# Designing a nanobody against a DUF4375 protein

The target was a DUF4375 domain-containing protein from Actinoplanes, possibly a single domain of it.

Target sequence: MADRDVLRDVWNRACEDEGTGVGDRHLSALLLVDGMVQNGGPNHAADSCEPGQIAAAAAAARYFGMGDLAALIEELPTAASDSGDENAEDRLSAAYHRLMPDGERLDAAFAARYDAAPEDFDPVES

Starting nanobody, numbered sequentially rather than by an antibody scheme: QVQLVESGGGLVQPGGSLRLSCAASGSDIWTKTMGWYRQAPGKQRELVAHINYYGYTNYADSVKGRFTISRDNAKNTVYLQMNSLKPEDTAVYYCNEVIAAYGRGLYGGPDEYKSWGQGTQVTVSS

Co-folded model of the target and the binder:
């Protein structure tokens, strides 16, 4: 079981879009989109992210074992300002908050993946 | 139980600077949105800045451009750099978790249910 200091360092590097392992790349992709939703809601994420970034975040959610979140991330473009679906923001906000009220679910899923496949992440030297 | 200790306040002249610190113990804060609040005598406590766990920042209009919130997850600490201080910035400053509020209709619990520390006094006067 990985030391919490190690997990914190990996998380911090992913917030800076650093790290080259497949796990690092997934964590960065998910944190970017999740962080945008957490900051400004589904509309903010939908307007700010490229389709490739949305797809990468959904793939990352699946990598971390959060298939329900992945499906919801794939719906985010319906909240874009130009989508014409004026109810998407409220609907997706409620659904997203139910799945991800804060970062704790992602923390647990990340920690579980790191423990199962630490080789997916770049080494952390203290 | 999370404990939050604010420090770094003091007496400064208008135009001066202070750096506040919020050291957390008893729980990791790196998966949380953290914020700085302030309360002047006879007024309600107001949120002046927050930073989410991805690193997005938001500021009240009254401090935008003058204050900078940051975090050091390795030290479990949040900072508020306050520049160009004005007499109206005089208040007790507190840190706490900020419940994410995004989209329409979802908010965390009222601020009055939070546990608050002692705060740190900032006084700006000539």
């Amino acid at each position: 079981m990985a030391d919490r200091d190690v997990l914190r360092d990996v998380w911090n590097r992913a917030c800076e879009d650093e790290g080259t392992g497949v796990g690092d790349r997934h964590l960065s992709a998910l944190l970017l989109v999740d962080g945008m939703v957490q900051n400004g809601g589904p509309n903010h994420a939908a307007d700010s992210c490229e389709p490739g970034q949305i797809a990468a975040a959904a793939a990352a959610a699946r990598y971390f074992g959060m298939g329900d979140l992945a499906a919801l991330i794939e719906e985010l473009p319906t909240a874009a300002s130009d989508s014409g679906d004026e109810n998407a923001e409220d609907r997706l906000s409620a659904a997203y908050h139910r799945l991800m009220p804060d970062g704790e679910r992602l923390d647990a899923a990340f920690a579980a993946r790191y423990d199962a496949a630490p080789e997916d992440f770049d080494p952390v030297e203290s | 139980q999370v404990q939050l200790v604010e420090s770094g306040g003091g007496l400064v002249q208008p135009g001066g600077s202070l750096r506040l610190s919020c050291a957390a113990s008893g729980s990791d804060i790196w998966t949380k949105t953290m914020g700085w609040y302030r309360q002047a005598p006879g007024k309600q406590r107001e949120l002046v800045a927050h930073i989410n766990y991805y690193g997005y920042t938001n500021y009240a209009d009254s401090v935008k451009g003058r204050f900078t919130i940051s975090r050091d997850n390795a030290k479990n600490t949040v900072y508020l750099q306050m520049n160009s201080l004005k007499p109206e910035d005089t208040a007790v400053y507190y840190c706490n978790e900020v419940i994410a509020a995004y989209g329409r209709g979802l908010y965390g619990g009222p601020d009055e249910y939070k546990s608050w520390g002692q705060g740190t006094q900032v006084t700006v006067s000539s």

All structures and outcomes here were computed, and none was tested experimentally.

## The CDR1 and CDR2 contacts

Round 1 introduced p.Lys32Thr in the binder's CDR1, where the lysine formed a salt bridge with target Glu104. The variant was predicted to bind worse than the parent sequence, the best design so far, and was dropped. The model could not place it reliably on the target, perhaps because short, neutral threonine could not replace the charge pair.

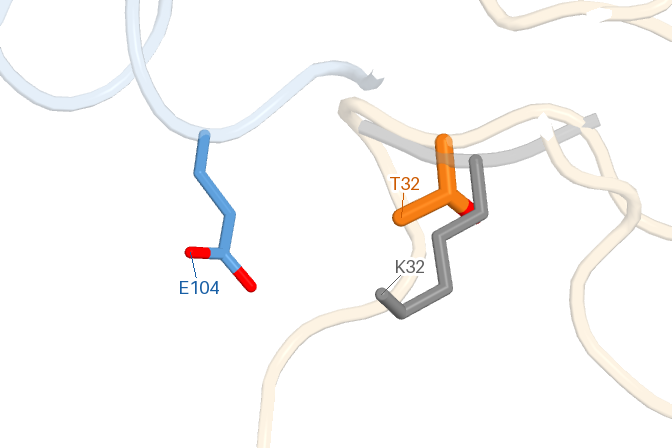
The p.Lys32Thr site and target Glu104, with the old side chain gray, the new one orange and the target blue. In every panel, a dashed line is a polar contact in that particular model; the description keeps to bonds found in a majority of the models.

Round 2 combined p.Tyr54Val and p.Tyr56Ser in CDR2. Tyr54 had rested against target Cys15, Leu31 and Leu32, and Tyr56 against target Gly35, Met36 and Asn39. The pair was predicted to be neutral and was not kept. Val54 retained only Cys15, and Ser56 only Asn39. Gains elsewhere may have compensated: binder Trp30 reached target Phe110, and binder Glu97 traded its proximity to the like-charged target Asp102 for a hydrogen bond to the target's Gly103 backbone.

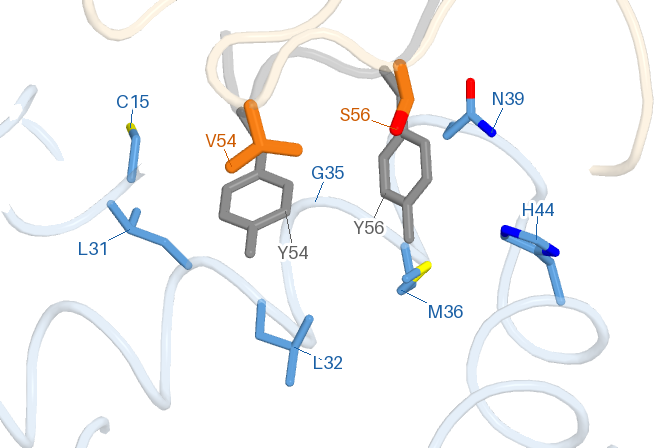
The p.Tyr54Val and p.Tyr56Ser sites with target Cys15, Leu31, Leu32, Gly35, Met36 and Asn39.

Round 3 tested p.Trp30Glu in CDR1, whose tryptophan lay along a target helix at Arg4, Leu7, Arg8 and Trp11. By the model, the variant was far less likely to bind, and it had no dependable docked structure. Despite the nearby arginines, this patch probably favored a broad nonpolar surface over a negative charge.

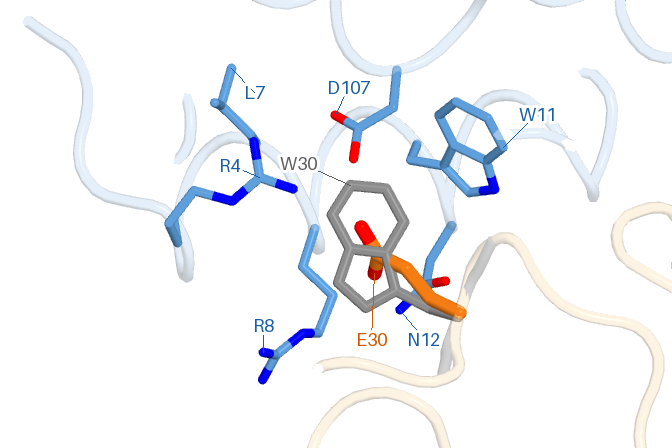
The p.Trp30Glu variant overlaid on the parent's pose, with target Arg4, Leu7, Arg8 and Trp11.

In round 4, p.Tyr53Asp replaced a CDR2 tyrosine that contacted target Trp11, Leu31 and Gln38 and hydrogen-bonded to target Asp34. This was predicted to be strongly deleterious, and no trustworthy complex emerged. Aspartate removed the ring and would have put a negative charge near Asp34, a plausible source of repulsion.

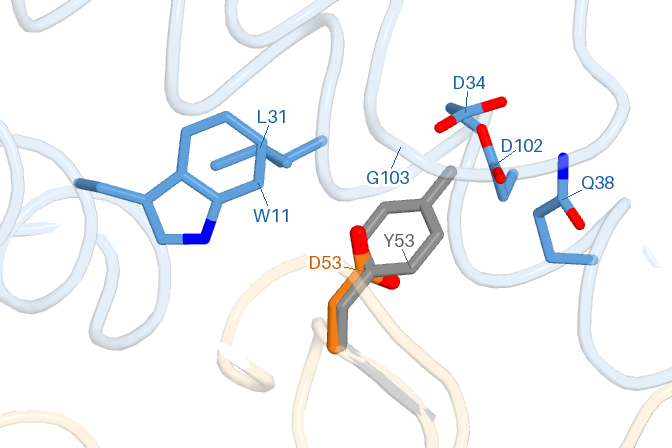
The p.Tyr53Asp variant overlaid on the parent's pose, with target Trp11, Leu31, Asp34 and Gln38.

## CDR2 and the CDR3 loop

Round 5 paired p.Asn52Arg in CDR2 with p.Tyr102Trp in CDR3. Asn52 had hydrogen-bonded to the backbone of target Gly35, while Tyr102 lay against target Val37, Gln38, Ser93 and His97. The variant was predicted to bind much worse, and its position on the target was uncertain. Both replacements were larger and might have crowded the interface, but their effects could not be separated.

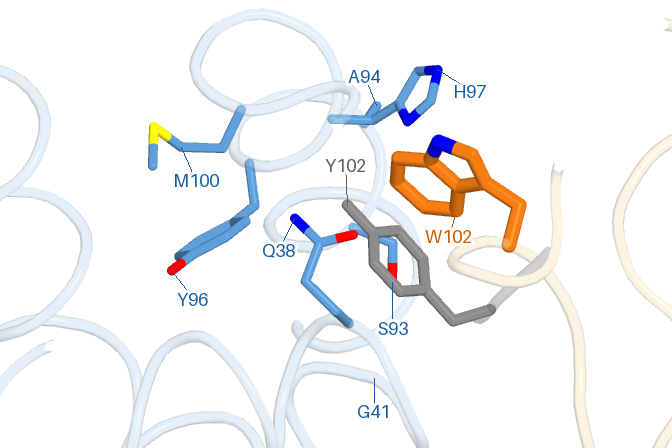
The p.Tyr102Trp site overlaid on the parent's pose, with target Gln38, Ser93, Ala94 and His97.

Round 6 made p.Tyr56Met, at the tyrosine covering target Gly35, Met36 and Asn39. The substitution was predicted to be beneficial and entered the parent sequence. Met56 kept the same partners, while binder Tyr53 gained contact with target Leu106 and binder Asn58 hydrogen-bonded to the backbone of target Asn39. Flexible methionine may have followed the helix surface more closely than a rigid ring, letting its neighbors settle.

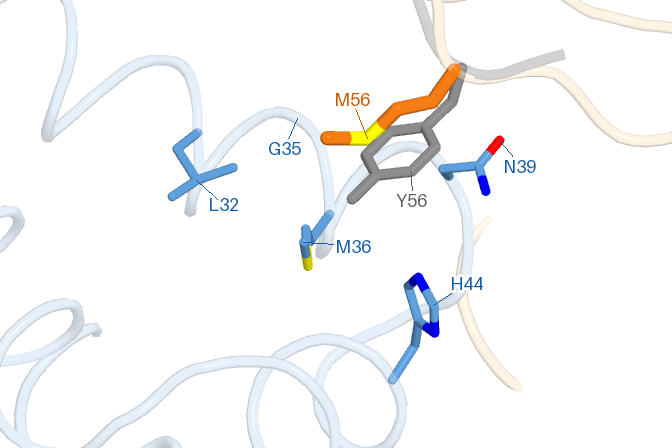
The p.Tyr56Met site with target Gly35, Met36 and Asn39.

Round 7 brought together p.Tyr54Lys and p.Met56Gly, changing the residues over the target's Cys15, Leu31 and Leu32 patch and its Gly35, Met36 and Asn39 patch. Predicted binding was far worse, with no reliable arrangement of the chains. A charge facing nonpolar residues, the missing methionine side chain, or both could have been responsible.

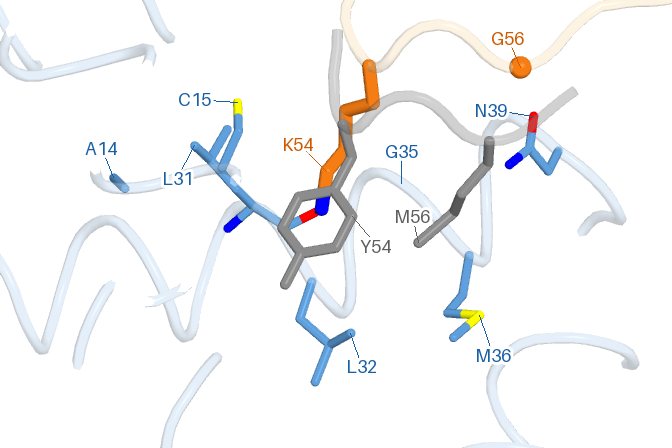
The p.Tyr54Lys and p.Met56Gly sites with target Cys15, Leu31, Leu32, Gly35, Met36 and Asn39.

Round 8 tried p.His50Arg, at a CDR2 histidine that only grazed target Asn39. The model rated the variant much less likely to bind and could not dock it with confidence. So slight an original contact did not explain the loss, though a long, charged arginine may have been hard to accommodate.

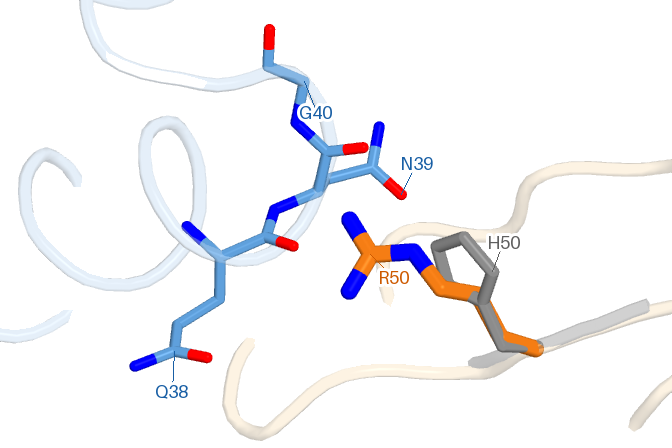
The p.His50Arg variant overlaid on the parent's pose, with target Gln38, Asn39 and Gly40.

Round 9 applied p.Met56Gly alone, removing the side chain over target Gly35, Met36 and Asn39. It was predicted to be deleterious. Gly56 merely brushed Asn39, and binder Tyr53 lost a hydrogen bond to the backbone of target Leu31, suggesting that Met56 helped seat the loop. The penalty was smaller than in round 7, so Lys54 had probably added harm there.

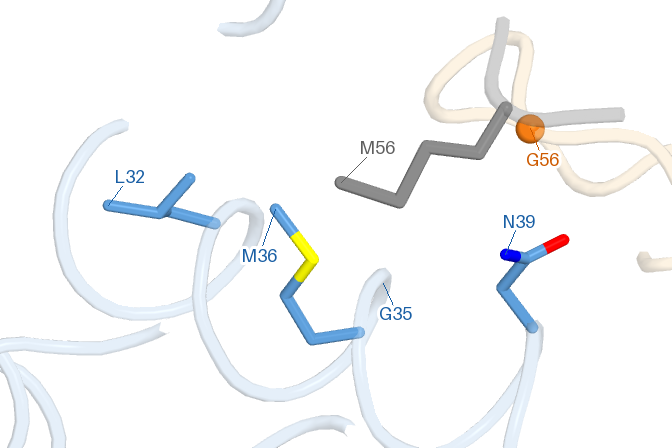
The p.Met56Gly site with target Leu32, Gly35, Met36 and Asn39.

Round 10 joined p.Tyr54Leu to p.Gly103Ser. Tyr54 contacted target Cys15, Leu31 and Leu32, while Gly103 in CDR3 lightly touched target Gly40, Gly41 and Glu89. The pair was predicted to be strongly deleterious, leaving the binding mode unresolved. Since valine had been tolerated at position 54 alongside Ser56, the loop may have needed glycine's small size or backbone freedom, but leucine could not be ruled out as the cause.

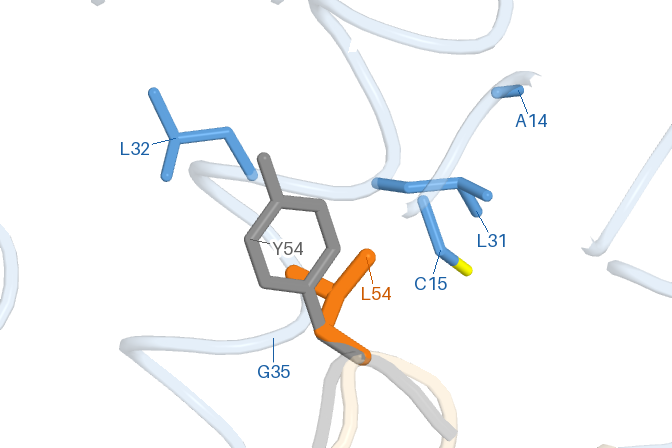
The p.Tyr54Leu site overlaid on the parent's pose, with target Cys15, Leu31 and Leu32.

Round 11 introduced p.Arg104Gly in CDR3, where the arginine formed a salt bridge with target Asp90. The variant was predicted to bind better and became the parent sequence. Gly104 only skimmed target Asn39 and Gly40, and binder Tyr53 lost contact with target Leu106, so the contacts did not explain the gain. Glycine may have let the loop adopt a more favorable shape, and an exposed salt bridge often contributes little because water competes for both charges.

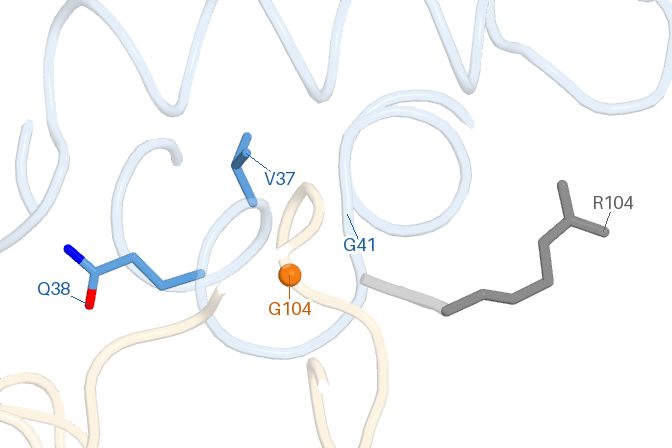
The p.Arg104Gly site, with the earlier binder overlaid on the new pose, near target Val37, Gln38 and Gly41.

## Around target Trp11 and Gln38

Round 12 tested p.Tyr53Asn, at the tyrosine touching target Trp11, Leu31 and Gln38 and hydrogen-bonding to target Asp34. By the model, the variant was less likely to bind, and it was set aside. Asn53 kept Trp11 and the Asp34 bond but lost Leu31 and Gln38. Binder Trp30 gained contact with target Phe110 and a backbone hydrogen bond to target Trp11, apparently too little to offset the missing ring.

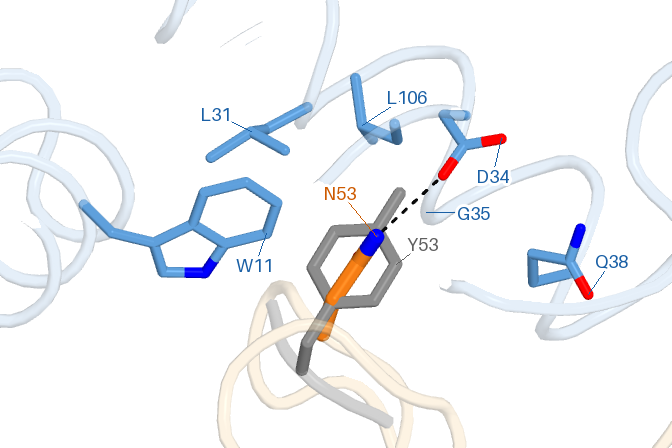
The p.Tyr53Asn site with target Trp11, Leu31, Asp34 and Gln38.

Round 13 repeated p.Tyr53Asn together with p.Trp30Phe, at the tryptophan lying on target Arg4, Leu7, Arg8 and Trp11. The combination was predicted to be beneficial, and both substitutions were carried forward. Phe30 kept those partners, and both new residues contacted Trp11 and hydrogen-bonded to it through their backbones, although Asn53 had no bond to Asp34. Binder Asp28 and Glu97 came close to the like-charged target Asp107 and Glu104, respectively.

Comparison with round 12 showed that Phe30 helped when Asn53 was present, perhaps because its smaller ring let both loops close around Trp11. It was never tested with Tyr53.

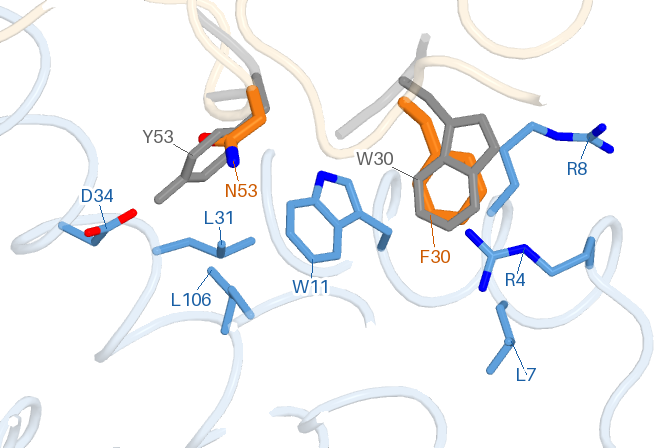
The p.Trp30Phe and p.Tyr53Asn sites with target Arg4, Leu7, Arg8, Trp11, Leu31 and Asp34.

Round 14 placed p.Tyr54Asp at the tyrosine facing target Cys15, Leu31 and Leu32. The variant was predicted to bind far worse and yielded no convincing complex. Burying a carboxylate against nonpolar residues was probably costly, echoing the suspected problem with lysine here.

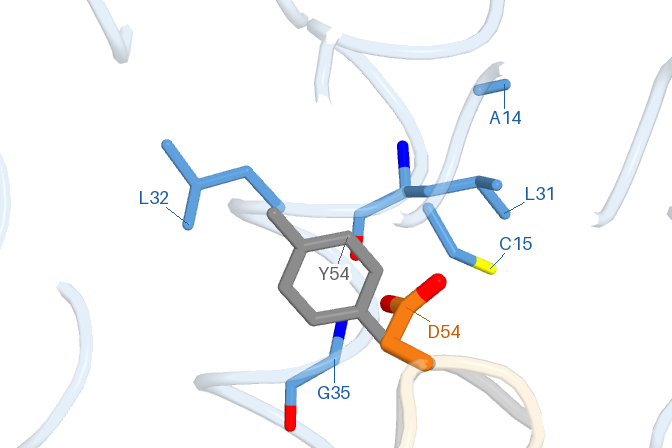
The p.Tyr54Asp variant overlaid on the parent's pose, with target Cys15, Leu31 and Leu32.

Round 15 combined p.Thr33Ile in CDR1 with p.Thr57Pro in CDR2. Thr33 had no consistent target partner, and Thr57 only grazed target Asn39. The model judged the variant more likely to bind, so it became the parent sequence. Ile33 reached target Gln38, Pro57 still grazed Asn39, and the backbone of binder Ala100 gained a hydrogen bond to target His97. Added nonpolar contact or a stiffer CDR2 could have helped, but neither substitution was tested alone.

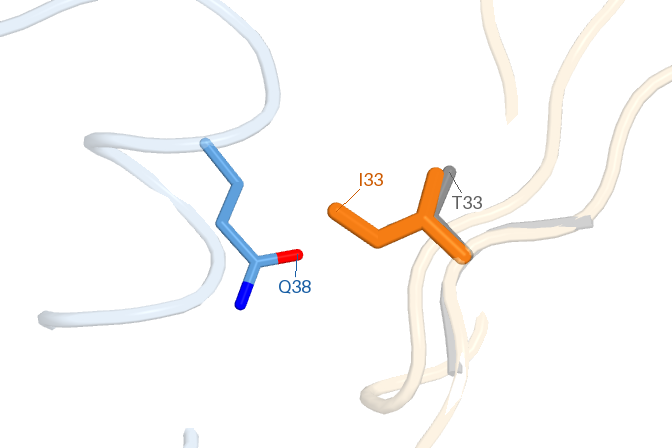
The p.Thr33Ile site with target Gln38.

## Loop positions near the target's charged residues

Round 16 paired p.Lys32Leu with p.Gly103Glu. Lys32 had bridged to target Glu104, and the Gly103 backbone had by then formed a hydrogen bond with target Ser93. The pair was predicted to be deleterious. Neither new residue held a stable target contact, and either loss could have mattered, consistent with rounds 1 and 10.

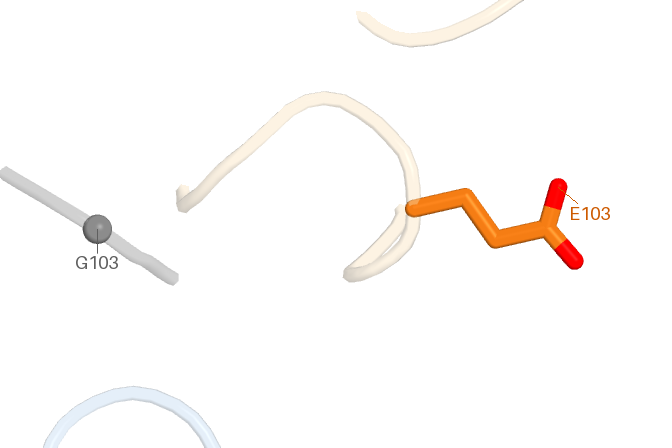
The p.Gly103Glu site, with the earlier binder overlaid on the new pose and no target residue close enough to draw.

Round 17 made p.Phe30Ile and p.Tyr54Ser. Phe30 had lain on target Arg4, Leu7, Arg8 and Trp11, with a backbone hydrogen bond to Trp11, and Tyr54 on target Cys15, Leu31 and Leu32. Predicted binding was much worse, and the model settled on no credible placement. Removing both rings probably cost too much nonpolar contact, though the share of each was unknown.

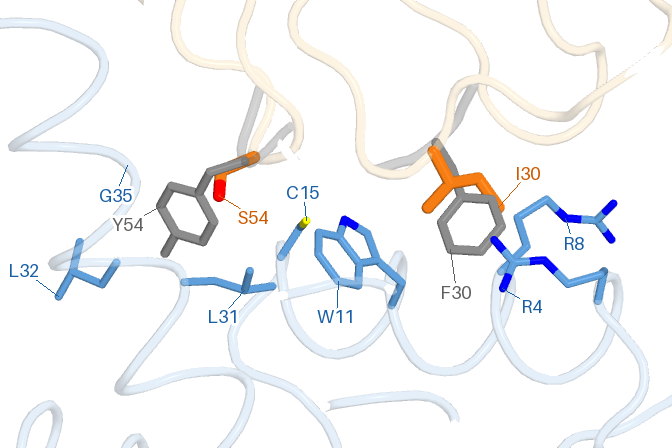
The p.Phe30Ile and p.Tyr54Ser variant overlaid on the parent's pose, with target Arg4, Arg8, Trp11, Cys15, Leu31 and Leu32.

Round 18 tested p.Asp28Gly in CDR1, where the aspartate formed a salt bridge with target Arg4 but also sat near the like-charged target Asp107. The substitution was predicted to be strongly deleterious. Gly28 made no lasting target contact. The salt bridge apparently outweighed any repulsion, and glycine may also have loosened the loop.

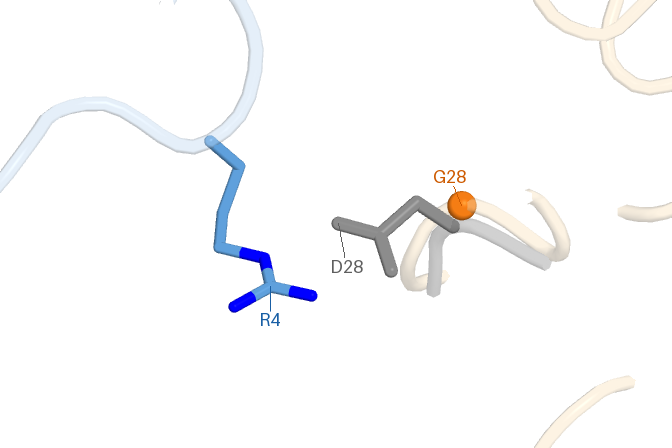
The p.Asp28Gly site with target Arg4.

## The interface as a whole

The best design came from round 15 and carried p.Trp30Phe, p.Thr33Ile, p.Tyr53Asn, p.Tyr56Met, p.Thr57Pro and p.Arg104Gly. It was predicted to bind far better than the starting nanobody, with a confidently modelled interface.

Final sequence: QVQLVESGGGLVQPGGSLRLSCAASGSDIFTKIMGWYRQAPGKQRELVAHINNYGMPNYADSVKGRFTISRDNAKNTVYLQMNSLKPEDTAVYYCNEVIAAYGGGLYGGPDEYKSWGQGTQVTVSS

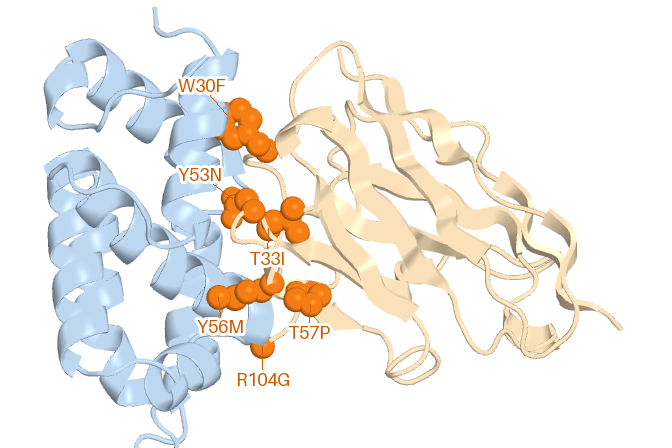
The final complex, with the target pale blue, the binder pale orange and the side chains that differ from the start as orange spheres.

The predictions favored a binder with nonpolar side chains against the target's helices: an aromatic ring at position 30 beside target Leu7 and Trp11, tyrosine at 54 over target Cys15, Leu31 and Leu32, and methionine at 56 over target Gly35, Met36 and Asn39. Valine at 54 with serine at 56 was tolerated in the starting design. Binder Asn53 was favored only together with Phe30, and Ile33 and Pro57 were supported only as a pair.

Among polar contacts, the predictions favored binder Asp28 opposite target Arg4 and binder Lys32 opposite target Glu104. In CDR3 they favored glycine at 104 and, less certainly, at 103, with binder Tyr102 kept against target Ala94 and His97. They argued against acidic residues at binder positions 30, 53 and 54, arginine at 50, glycine at 28 or 56, and probably lysine at 54.